# Editing a nanobody against a Nitrosopumilus output domain-containing protein

The target, from Thermoprotei: MLEVTATDPCKEVLGKHEDVRLGVAKLLNSIAPWLFQVLNFHFKMKLGKDIVTLLINSPKEFYEALTKIYGELGAEMLIEVLDKKLRELKLVESPTQTLTYIIKYGEDREEICKLLLKIAEKT

The starting nanobody, numbered sequentially rather than by an antibody scheme: QVQLQESGGGLVQAGGSLRLSCVASGRTEGILSTVWFRQAPGKERKFVAAIAEGKTDYAESVKGRFTISRDNAKNTVHLQMNSLKPEDTAVYYCHSLVSGGFRHYWGKGTQVTVSS

The predicted pose of the binder on its target:
Amino acid sequence: MLEVTATDPCKEVLGKHEDVRLGVAKLLNSIAPWLFQVLNFHFKMKLGKDIVTLLINSPKEFYEALTKIYGELGAEMLIEVLDKKLRELKLVESPTQTLTYIIKYGEDREEICKLLLKIAEKT
Amino acid sequence: QVQLQESGGGLVQAGGSLRLSCVASGRTEGILSTVWFRQAPGKERKFVAAIAEGKTDYAESVKGRFTISRDNAKNTVHLQMNSLKPEDTAVYYCHSLVSGGFRHYWGKGTQVTVSS
């Protein structure tokens, strides 16, 4: 008799890591050519982790690394552009939580993982 | 604000060597990294090699054959390419990331063609 296990969206992201990576790359590269590849190199060199791994495990670290590259204002503007693009695709619809809040404070890990799965499905 | 110019590409026989240069000019203070990418026809750009703050990284397909280095006095990053193979044929682009704001700069590319 097989027992049904509960689905953890962050565990599901790990099982679909390449699809999620491709979706995140398409999203970032829509802002500027090769933006994903350049940022991913920096995060791997500075933090030892790729962008998807950082977003799953340490979104606050992801945000802090962006601020070291772009400054606080630049990092916030990048995240706001991402939020707008995601809302245009109807992947983020919450009126009370912005992408900036979710990433900066990192307390809604499941929300980030659910979003990553939606990005992978839509792209 | 920053201009990048690649040079050193050309036609070379398999097994040969080329040395690419990426010269940065303009307001170059704050360069955090320089990365070489390459793009074969009909393919997306692929990572080749990177240098940031003395640390380097290489794509697996070029490890042991390519060496990236920086000459800070000339604001130049070099890619020494040895033991070239036909699959190294591509346009090679340098990219620099500069601190402060959204500051990404690309060169126009230099063609490398490796004949068998």
């Amino acid at each position: 008799m097989l027992e049904v296990t509960a689905t953890d969206p962050c565990k599901e992201v790990l099982g679909k890591h390449e699809d999620v990576r491709l979706g995140v790359a398409k999203l970032l590269n829509s802002i500027a050519p090769w933006l994903f590849q350049v940022l991913n190199f920096h995060f791997k060199m500075k933090l030892g982790k790729d962008i998807v791994t950082l977003l799953i495990n340490s979104p606050k670290e992801f945000y802090e690394a962006l601020t070291k590259i772009y400054g606080e204002l630049g990092a916030e503007m990048l995240i706001e552009v991402l939020d707008k693009k995601l809302r245009e695709l109807k992947l983020v619809e919450s009126p009370t939580q912005t992408l900036t809040y979710i990433i900066k404070y990192g307390e809604d890990r499941e929300e980030i993982c659910k979003l990553l799965l939606k990005i992978a499905e839509k792209t | 604000q920053v201009q990048l110019q690649e040079s050193g590409g050309g036609l070379v026989q398999a097994g040969g060597s080329l040395r690419l240069s990426c010269v940065a000019s303009g307001r170059t203070e704050g360069i955090l990294s320089t990365v070489w990418f390459r793009q074969a026809p009909g393919k997306e750009r692929k990572f080749v090699a990177a240098i940031a703050e003395g640390k380097t990284d290489y794509a697996e397909s070029v490890k042991g054959r390519f060496t990236i280095s920086r000459d800070n006095a000339k604001n130049t990053v070099h890619l020494q390419m040895n033991s070239l193979k036909p699959e190294d044929t591509a346009v090679y682009y340098c990219h620099s990331l500069v601190s402060g704001g959204f500051r990404h700069y690309w060169g126009k590319g230099t063609q490398v063609t490796v004949s068998s």

Every structure and binding effect described here is a computational prediction, not a measurement.

## Leucine 32 to phenylalanine, glycine 101 to arginine, histidine 104 to isoleucine

How do these edits affect binding?

Prediction: Very negatively. In the reference, initially the starting design, CDR1's Leu32 rests against the target's His42 and Ile69, while CDR3's Gly101 and His104 hydrogen-bond to its Tyr70. Isoleucine cannot make histidine's side-chain bond, but the mutant has no reliable pose to show which edit matters.

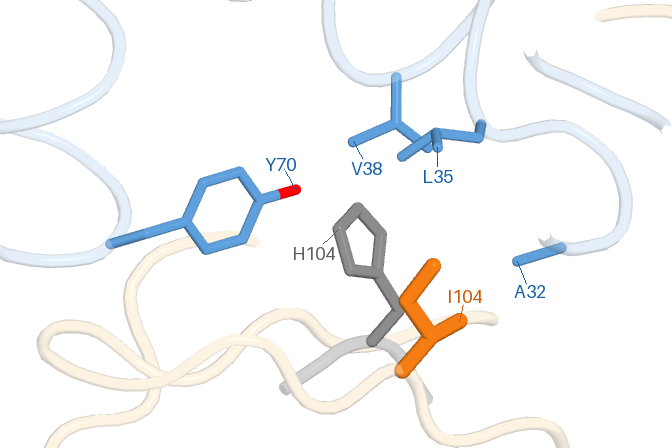
Histidine 104 to isoleucine near the target's Leu35, Val38 and Tyr70, with the old side chain gray, the new orange and the target blue. Throughout, dashed lines are the polar contacts of just the one model drawn; a bond that most other predictions lack is treated as absent in the text.

## Leucine 32 to isoleucine, serine 33 to leucine, histidine 104 to serine

Does this mutant improve on the reference?

Prediction: No, it is a big step backward, with no trustworthy pose. Leucine lacks the hydroxyl with which Ser33 can hydrogen-bond to the target's His42, and serine is probably too short to replace His104 against the target's Leu35, Val38 and Tyr70.

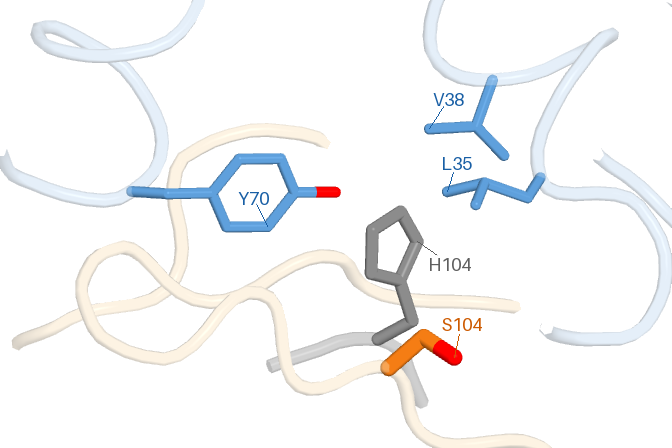
Histidine 104 to serine beside the target's Leu35, Val38 and Tyr70.

## Leucine 32 to proline, aspartate 57 to valine, phenylalanine 102 to valine

True or false: these edits weaken binding.

Prediction: True, severely, and the docking becomes uncertain. CDR2's Asp57 only grazes the target, so likelier causes are a constrained CDR1 backbone or the loss of Phe102's ring from the target's Ala32, Leu35 and Tyr70.

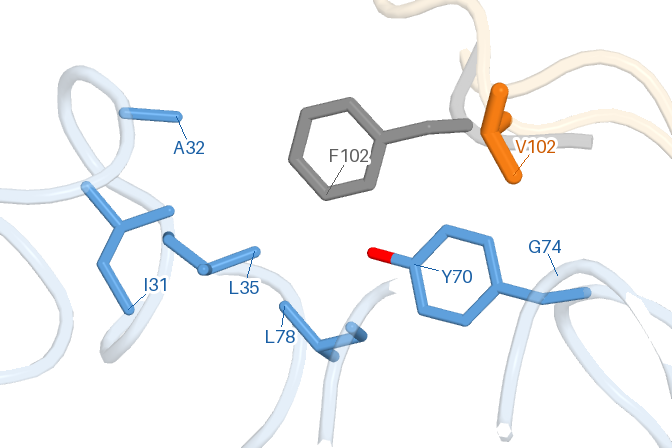
Phenylalanine 102 to valine near the target's Ala32, Leu35 and Tyr70.

## Serine 33 to tyrosine, lysine 55 to tryptophan, phenylalanine 102 to methionine

Suppose we make these edits. Does binding drop?

Prediction: Yes, steeply, leaving no dependable pose. Large rings may crowd the spots where Ser33 meets the target's His42 and Lys55 meets its Met45. Flexible methionine may also fit less well than Phe102's flat ring.

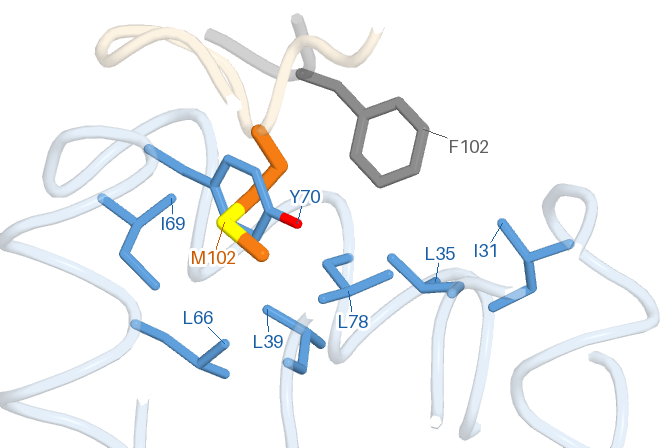
Phenylalanine 102 to methionine, overlaid on the earlier pose near the target's Leu35 and Tyr70.

## Aspartate 57 to glutamate, serine 99 to arginine, glycine 101 to proline

What happens to binding here?

Prediction: It improves, and this mutant becomes the reference. One carbon longer than aspartate, Glu57 lies against the target's Phe41 and reaches its Lys44 for a salt bridge. Arg99 only skims the target's Lys68 and Ile69, and Pro101 gives up the backbone hydrogen bond to its Tyr70. Glu57 is a plausible contributor, though its effect is not isolated.

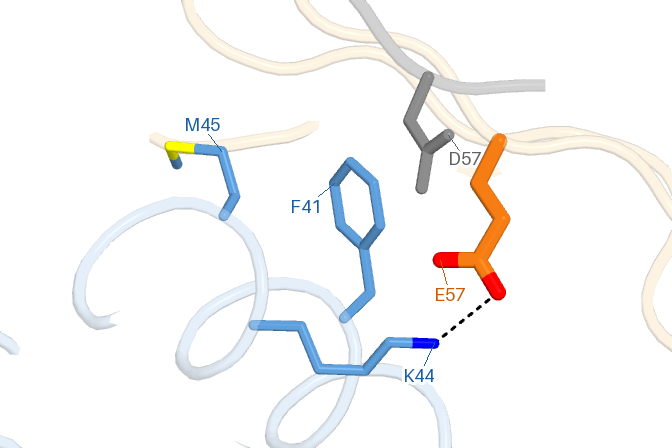
Aspartate 57 to glutamate beside the target's Phe41, Lys44 and Met45.

## Glutamate 57 to proline

Is this mutant better than the reference?

Prediction: Yes, an improvement, and it is carried forward. Pro57 keeps the contact with the target's Phe41 but loses the salt bridge, which appears dispensable. Elsewhere, the binder's Leu32 loses its contacts, its Val35 meets the target's Phe41, and its Glu44 engages the target's Arg21 and Trp34. The benefit may come from this redistribution.

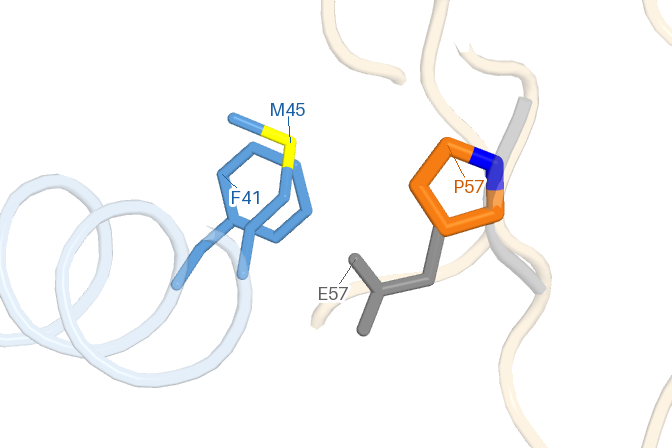
Glutamate 57 to proline near the target's Phe41 and Met45, with the old binder overlaid on the new pose.

## Alanine 52 to glycine, leucine 97 to valine, phenylalanine 102 to methionine

True or false: this mutant binds more weakly.

Prediction: True, much more weakly, with no clear pose. Each edit trims or reshapes a hydrophobic contact: Ala52 with the target's Met45, Leu97 with its His42 and Ile69, and Phe102 with its Tyr70, Met77 and Leu78. Their separate costs are unknown.

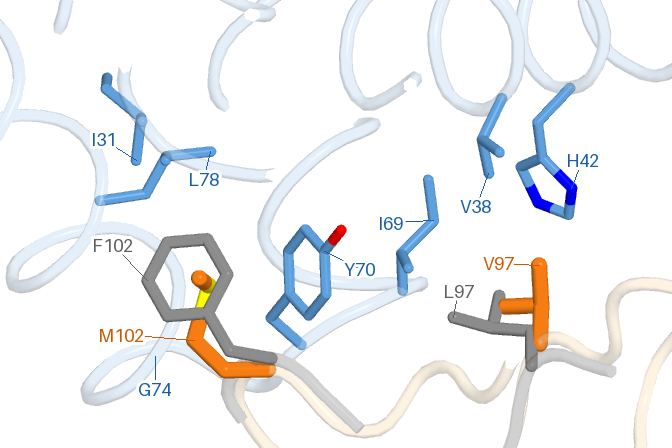
Phenylalanine 102 to methionine and leucine 97 to valine near the target's His42, Ile69, Tyr70 and Leu78.

## Alanine 52 to tyrosine, glycine 100 to proline, phenylalanine 102 to tryptophan

With these edits in place, does binding fall?

Prediction: Yes, sharply. Tyr52 adds contact with the target's His42 and a hydrogen bond to its Lys46. However, Pro100 makes no lasting contact, Trp102 trades the target's Met77 and Leu78 for Ile69, and the binder's Leu97 loses Ile69. A poorer CDR3 fit may outweigh the gains.

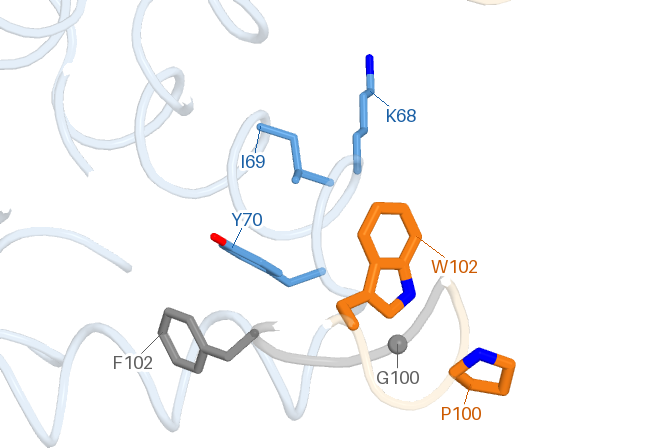
Phenylalanine 102 to tryptophan and glycine 100 to proline near the target's Ile69 and Tyr70, with the old binder overlaid on the new pose.

## Alanine 52 to glycine, threonine 56 to leucine, proline 57 to glutamate

How does binding respond?

Prediction: Positively, making this the new reference. The pose shifts, Glu57 again pairs with the target's Lys44, and the binder's Leu32 returns to the target's His42 and Ile69. The binder's Val35 and Glu44 give up their contacts. Since glutamate previously trailed proline, Gly52 or Leu56 probably helps. Both only brush the target's Phe41, so they may act through CDR2's shape.

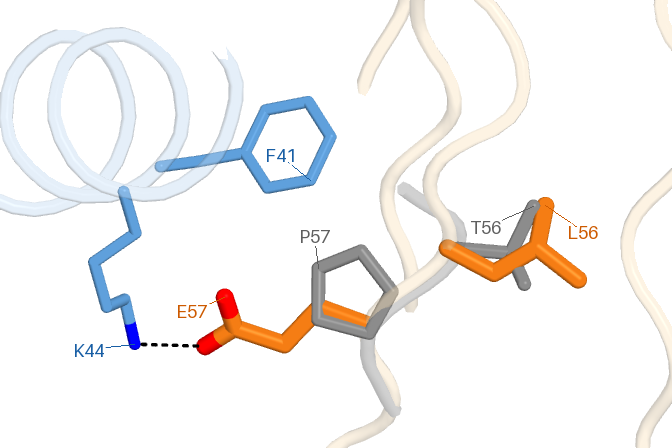
Proline 57 to glutamate and threonine 56 to leucine near the target's Phe41 and Lys44, with the old binder overlaid on the new pose.

## Leucine 32 to phenylalanine

Does this edit beat the reference?

Prediction: No, it is a major setback, erasing any reliable pose on its own. Both side chains are hydrophobic, so the trouble is probably shape: a rigid ring may not fit where leucine meets the target's His42 and Ile69.

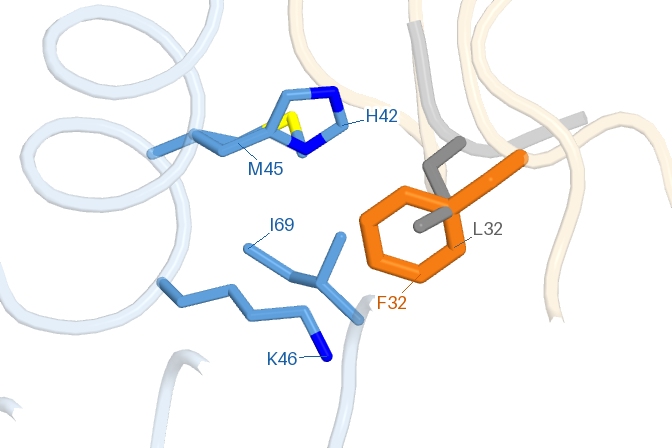
Leucine 32 to phenylalanine near the target's His42 and Ile69.

## Leucine 97 to proline

True or false: this edit weakens binding.

Prediction: True, drastically, and the pose is unresolved. Leu97 spans the target's Val38, His42 and Ile69. Proline has less reach and restricts the backbone, so it may both leave a gap and distort CDR3.

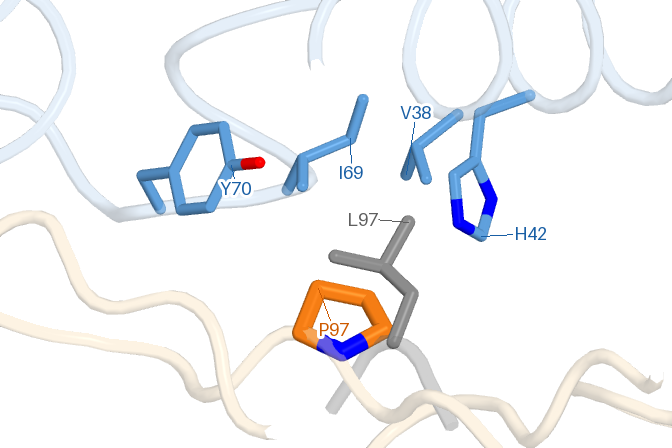
Leucine 97 to proline beside the target's Val38, His42 and Ile69.

## Leucine 32 to phenylalanine, lysine 55 to glycine, histidine 104 to glycine

Assume all three are introduced. Does binding drop?

Prediction: Yes, heavily, with no convincing placement. The glycines remove side chains touching the target's Met45, Trp34 and Tyr70, but Phe32 is already damaging alone, so we learn little about them.

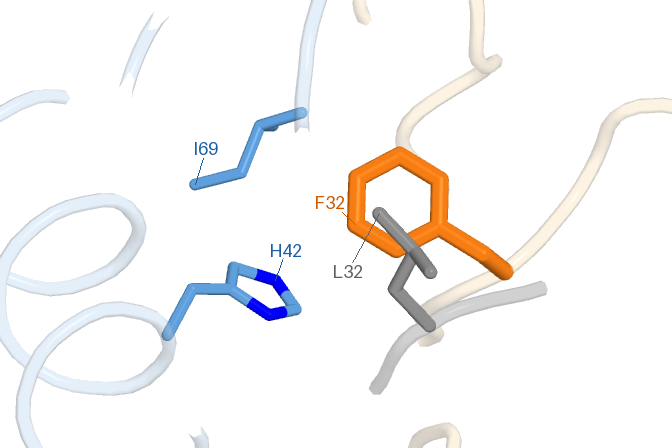
Leucine 32 to phenylalanine beside the target's His42 and Ile69.

## Leucine 32 to threonine

How is binding affected?

Prediction: Very negatively. Shorter and more polar, Thr32 holds no stable contact where leucine reaches the target's His42 and Ile69. The pose shifts, and new framework contacts with the target's Trp34 and Phe41 apparently cannot compensate.

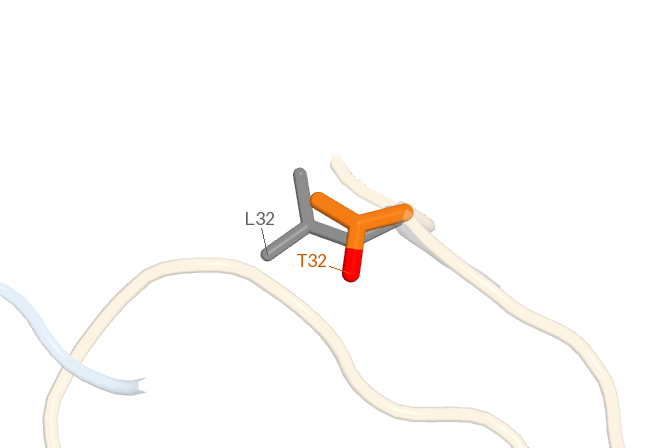
Leucine 32 to threonine, with the old binder overlaid on the new pose and no target residue close enough to draw.

## Lysine 55 to tyrosine, valine 98 to leucine, glycine 100 to phenylalanine

Is this mutant an advance on the reference?

Prediction: No, it is far worse, and its pose is uncertain. Lys55 leans on the target's Met45, Val98 grazes its Ile69, and Gly100 forms a backbone hydrogen bond with that same isoleucine. Added bulk could disrupt any of these, perhaps especially where glycine allows a close approach.

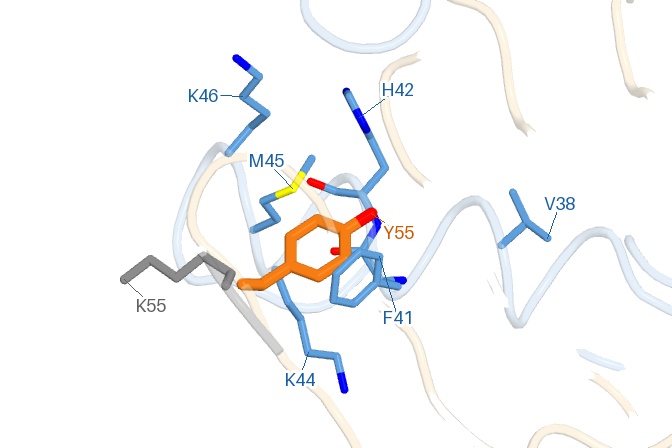
Lysine 55 to tyrosine, overlaid on the earlier pose near the target's Phe41 and Met45.

## Leucine 32 to serine, alanine 50 to tryptophan, glutamate 57 to leucine

True or false: these edits reduce binding.

Prediction: True, greatly, with no credible pose. Serine is small and polar like the threonine tried there, and Leu57 cannot form a salt bridge with the target's Lys44. Tryptophan may also collide with the target's Phe41, which little Ala50 already touches.

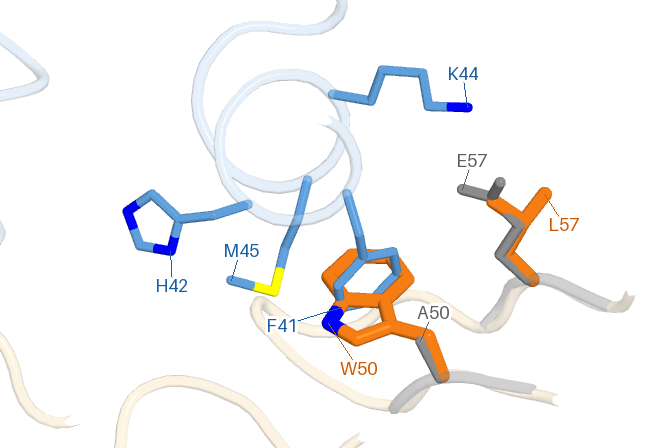
Alanine 50 to tryptophan and glutamate 57 to leucine, overlaid on the earlier pose near the target's Phe41 and Lys44.

## Leucine 56 to arginine

If we make this edit, does binding fall?

Prediction: Yes, a long way. A faint contact with the target's Phe41 becomes a faint one with its Met45. The target's Trp34 loses the binder's His95 and His104 but gains its Arg45. Repulsion from the target's Lys44 and Lys46 is conceivable, but the contacts do not explain so large a loss.

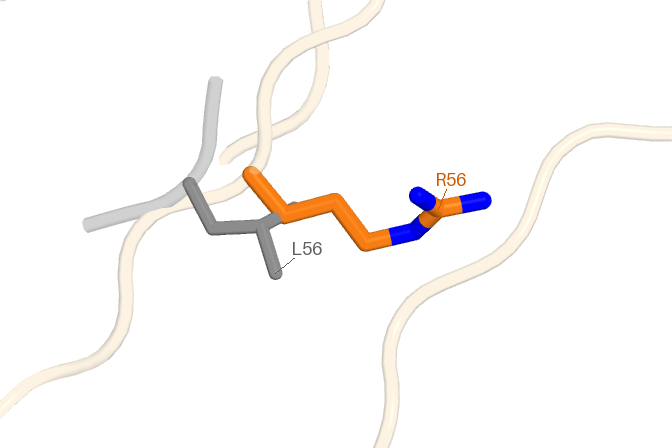
Leucine 56 to arginine, with no target residue close enough to draw.

## Glycine 52 to histidine, proline 101 to serine, phenylalanine 102 to arginine

What do these edits do to binding?

Prediction: They hurt it badly, and no pose is well supported. Gly52 and Pro101 touch the target only lightly, whereas Phe102 nestles against its Ile31, Leu35 and Tyr70. Putting a charge in that oily patch is a likely culprit, though it is not tested alone.

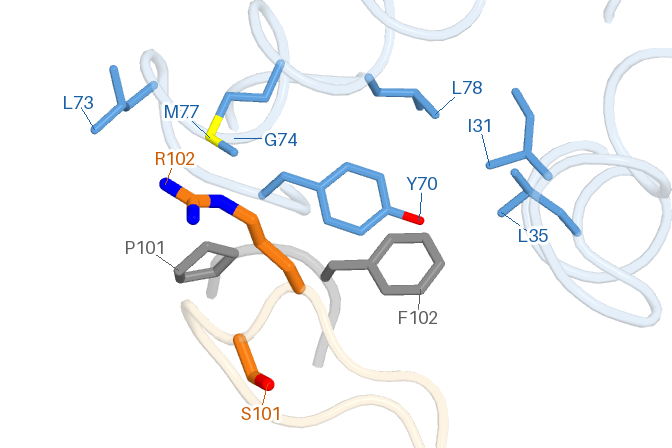
Phenylalanine 102 to arginine and proline 101 to serine near the target's Ile31, Leu35 and Tyr70.

## What this target wants from a binder

The best design carries five edits: alanine 52 to glycine, threonine 56 to leucine, aspartate 57 to glutamate, serine 99 to arginine and glycine 101 to proline. It is predicted to bind far better than the start, with a confidently modelled interface.

Its sequence: QVQLQESGGGLVQAGGSLRLSCVASGRTEGILSTVWFRQAPGKERKFVAAIGEGKLEYAESVKGRFTISRDNAKNTVHLQMNSLKPEDTAVYYCHSLVRGPFRHYWGKGTQVTVSS

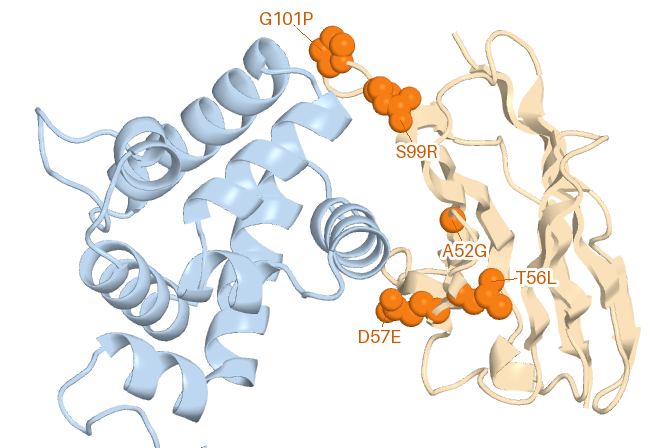
The final complex, with the target pale blue, the binder pale orange and side chains that differ from the start as orange spheres.

The predictions favor covering the target's largely hydrophobic helical face with well-fitted side chains. Single edits make the clearest case for binder Leu32 and Leu97 against the target's His42 and Ile69, and for leucine over arginine at binder position 56.

Combined edits suggest keeping the binder's Phe102 against the target's Ile31, Leu35 and Tyr70, His104 hydrogen-bonded to Tyr70, and Gly100 close to Ile69. Small residues at binder positions 33, 50 and 52 appear to suit the area around the target's Phe41. The binder's Phe37, His95 and Trp106, never edited, cover the target's Trp34.

The binder's Glu53 and Glu57 pair with the target's Lys46 and Lys44, although proline also serves at 57. The predictions argue against a ring or a short polar residue at binder position 32, proline at 97 and arginine at 56, and less directly against replacing Phe102 or adding bulk beside the target's Phe41 and Met45.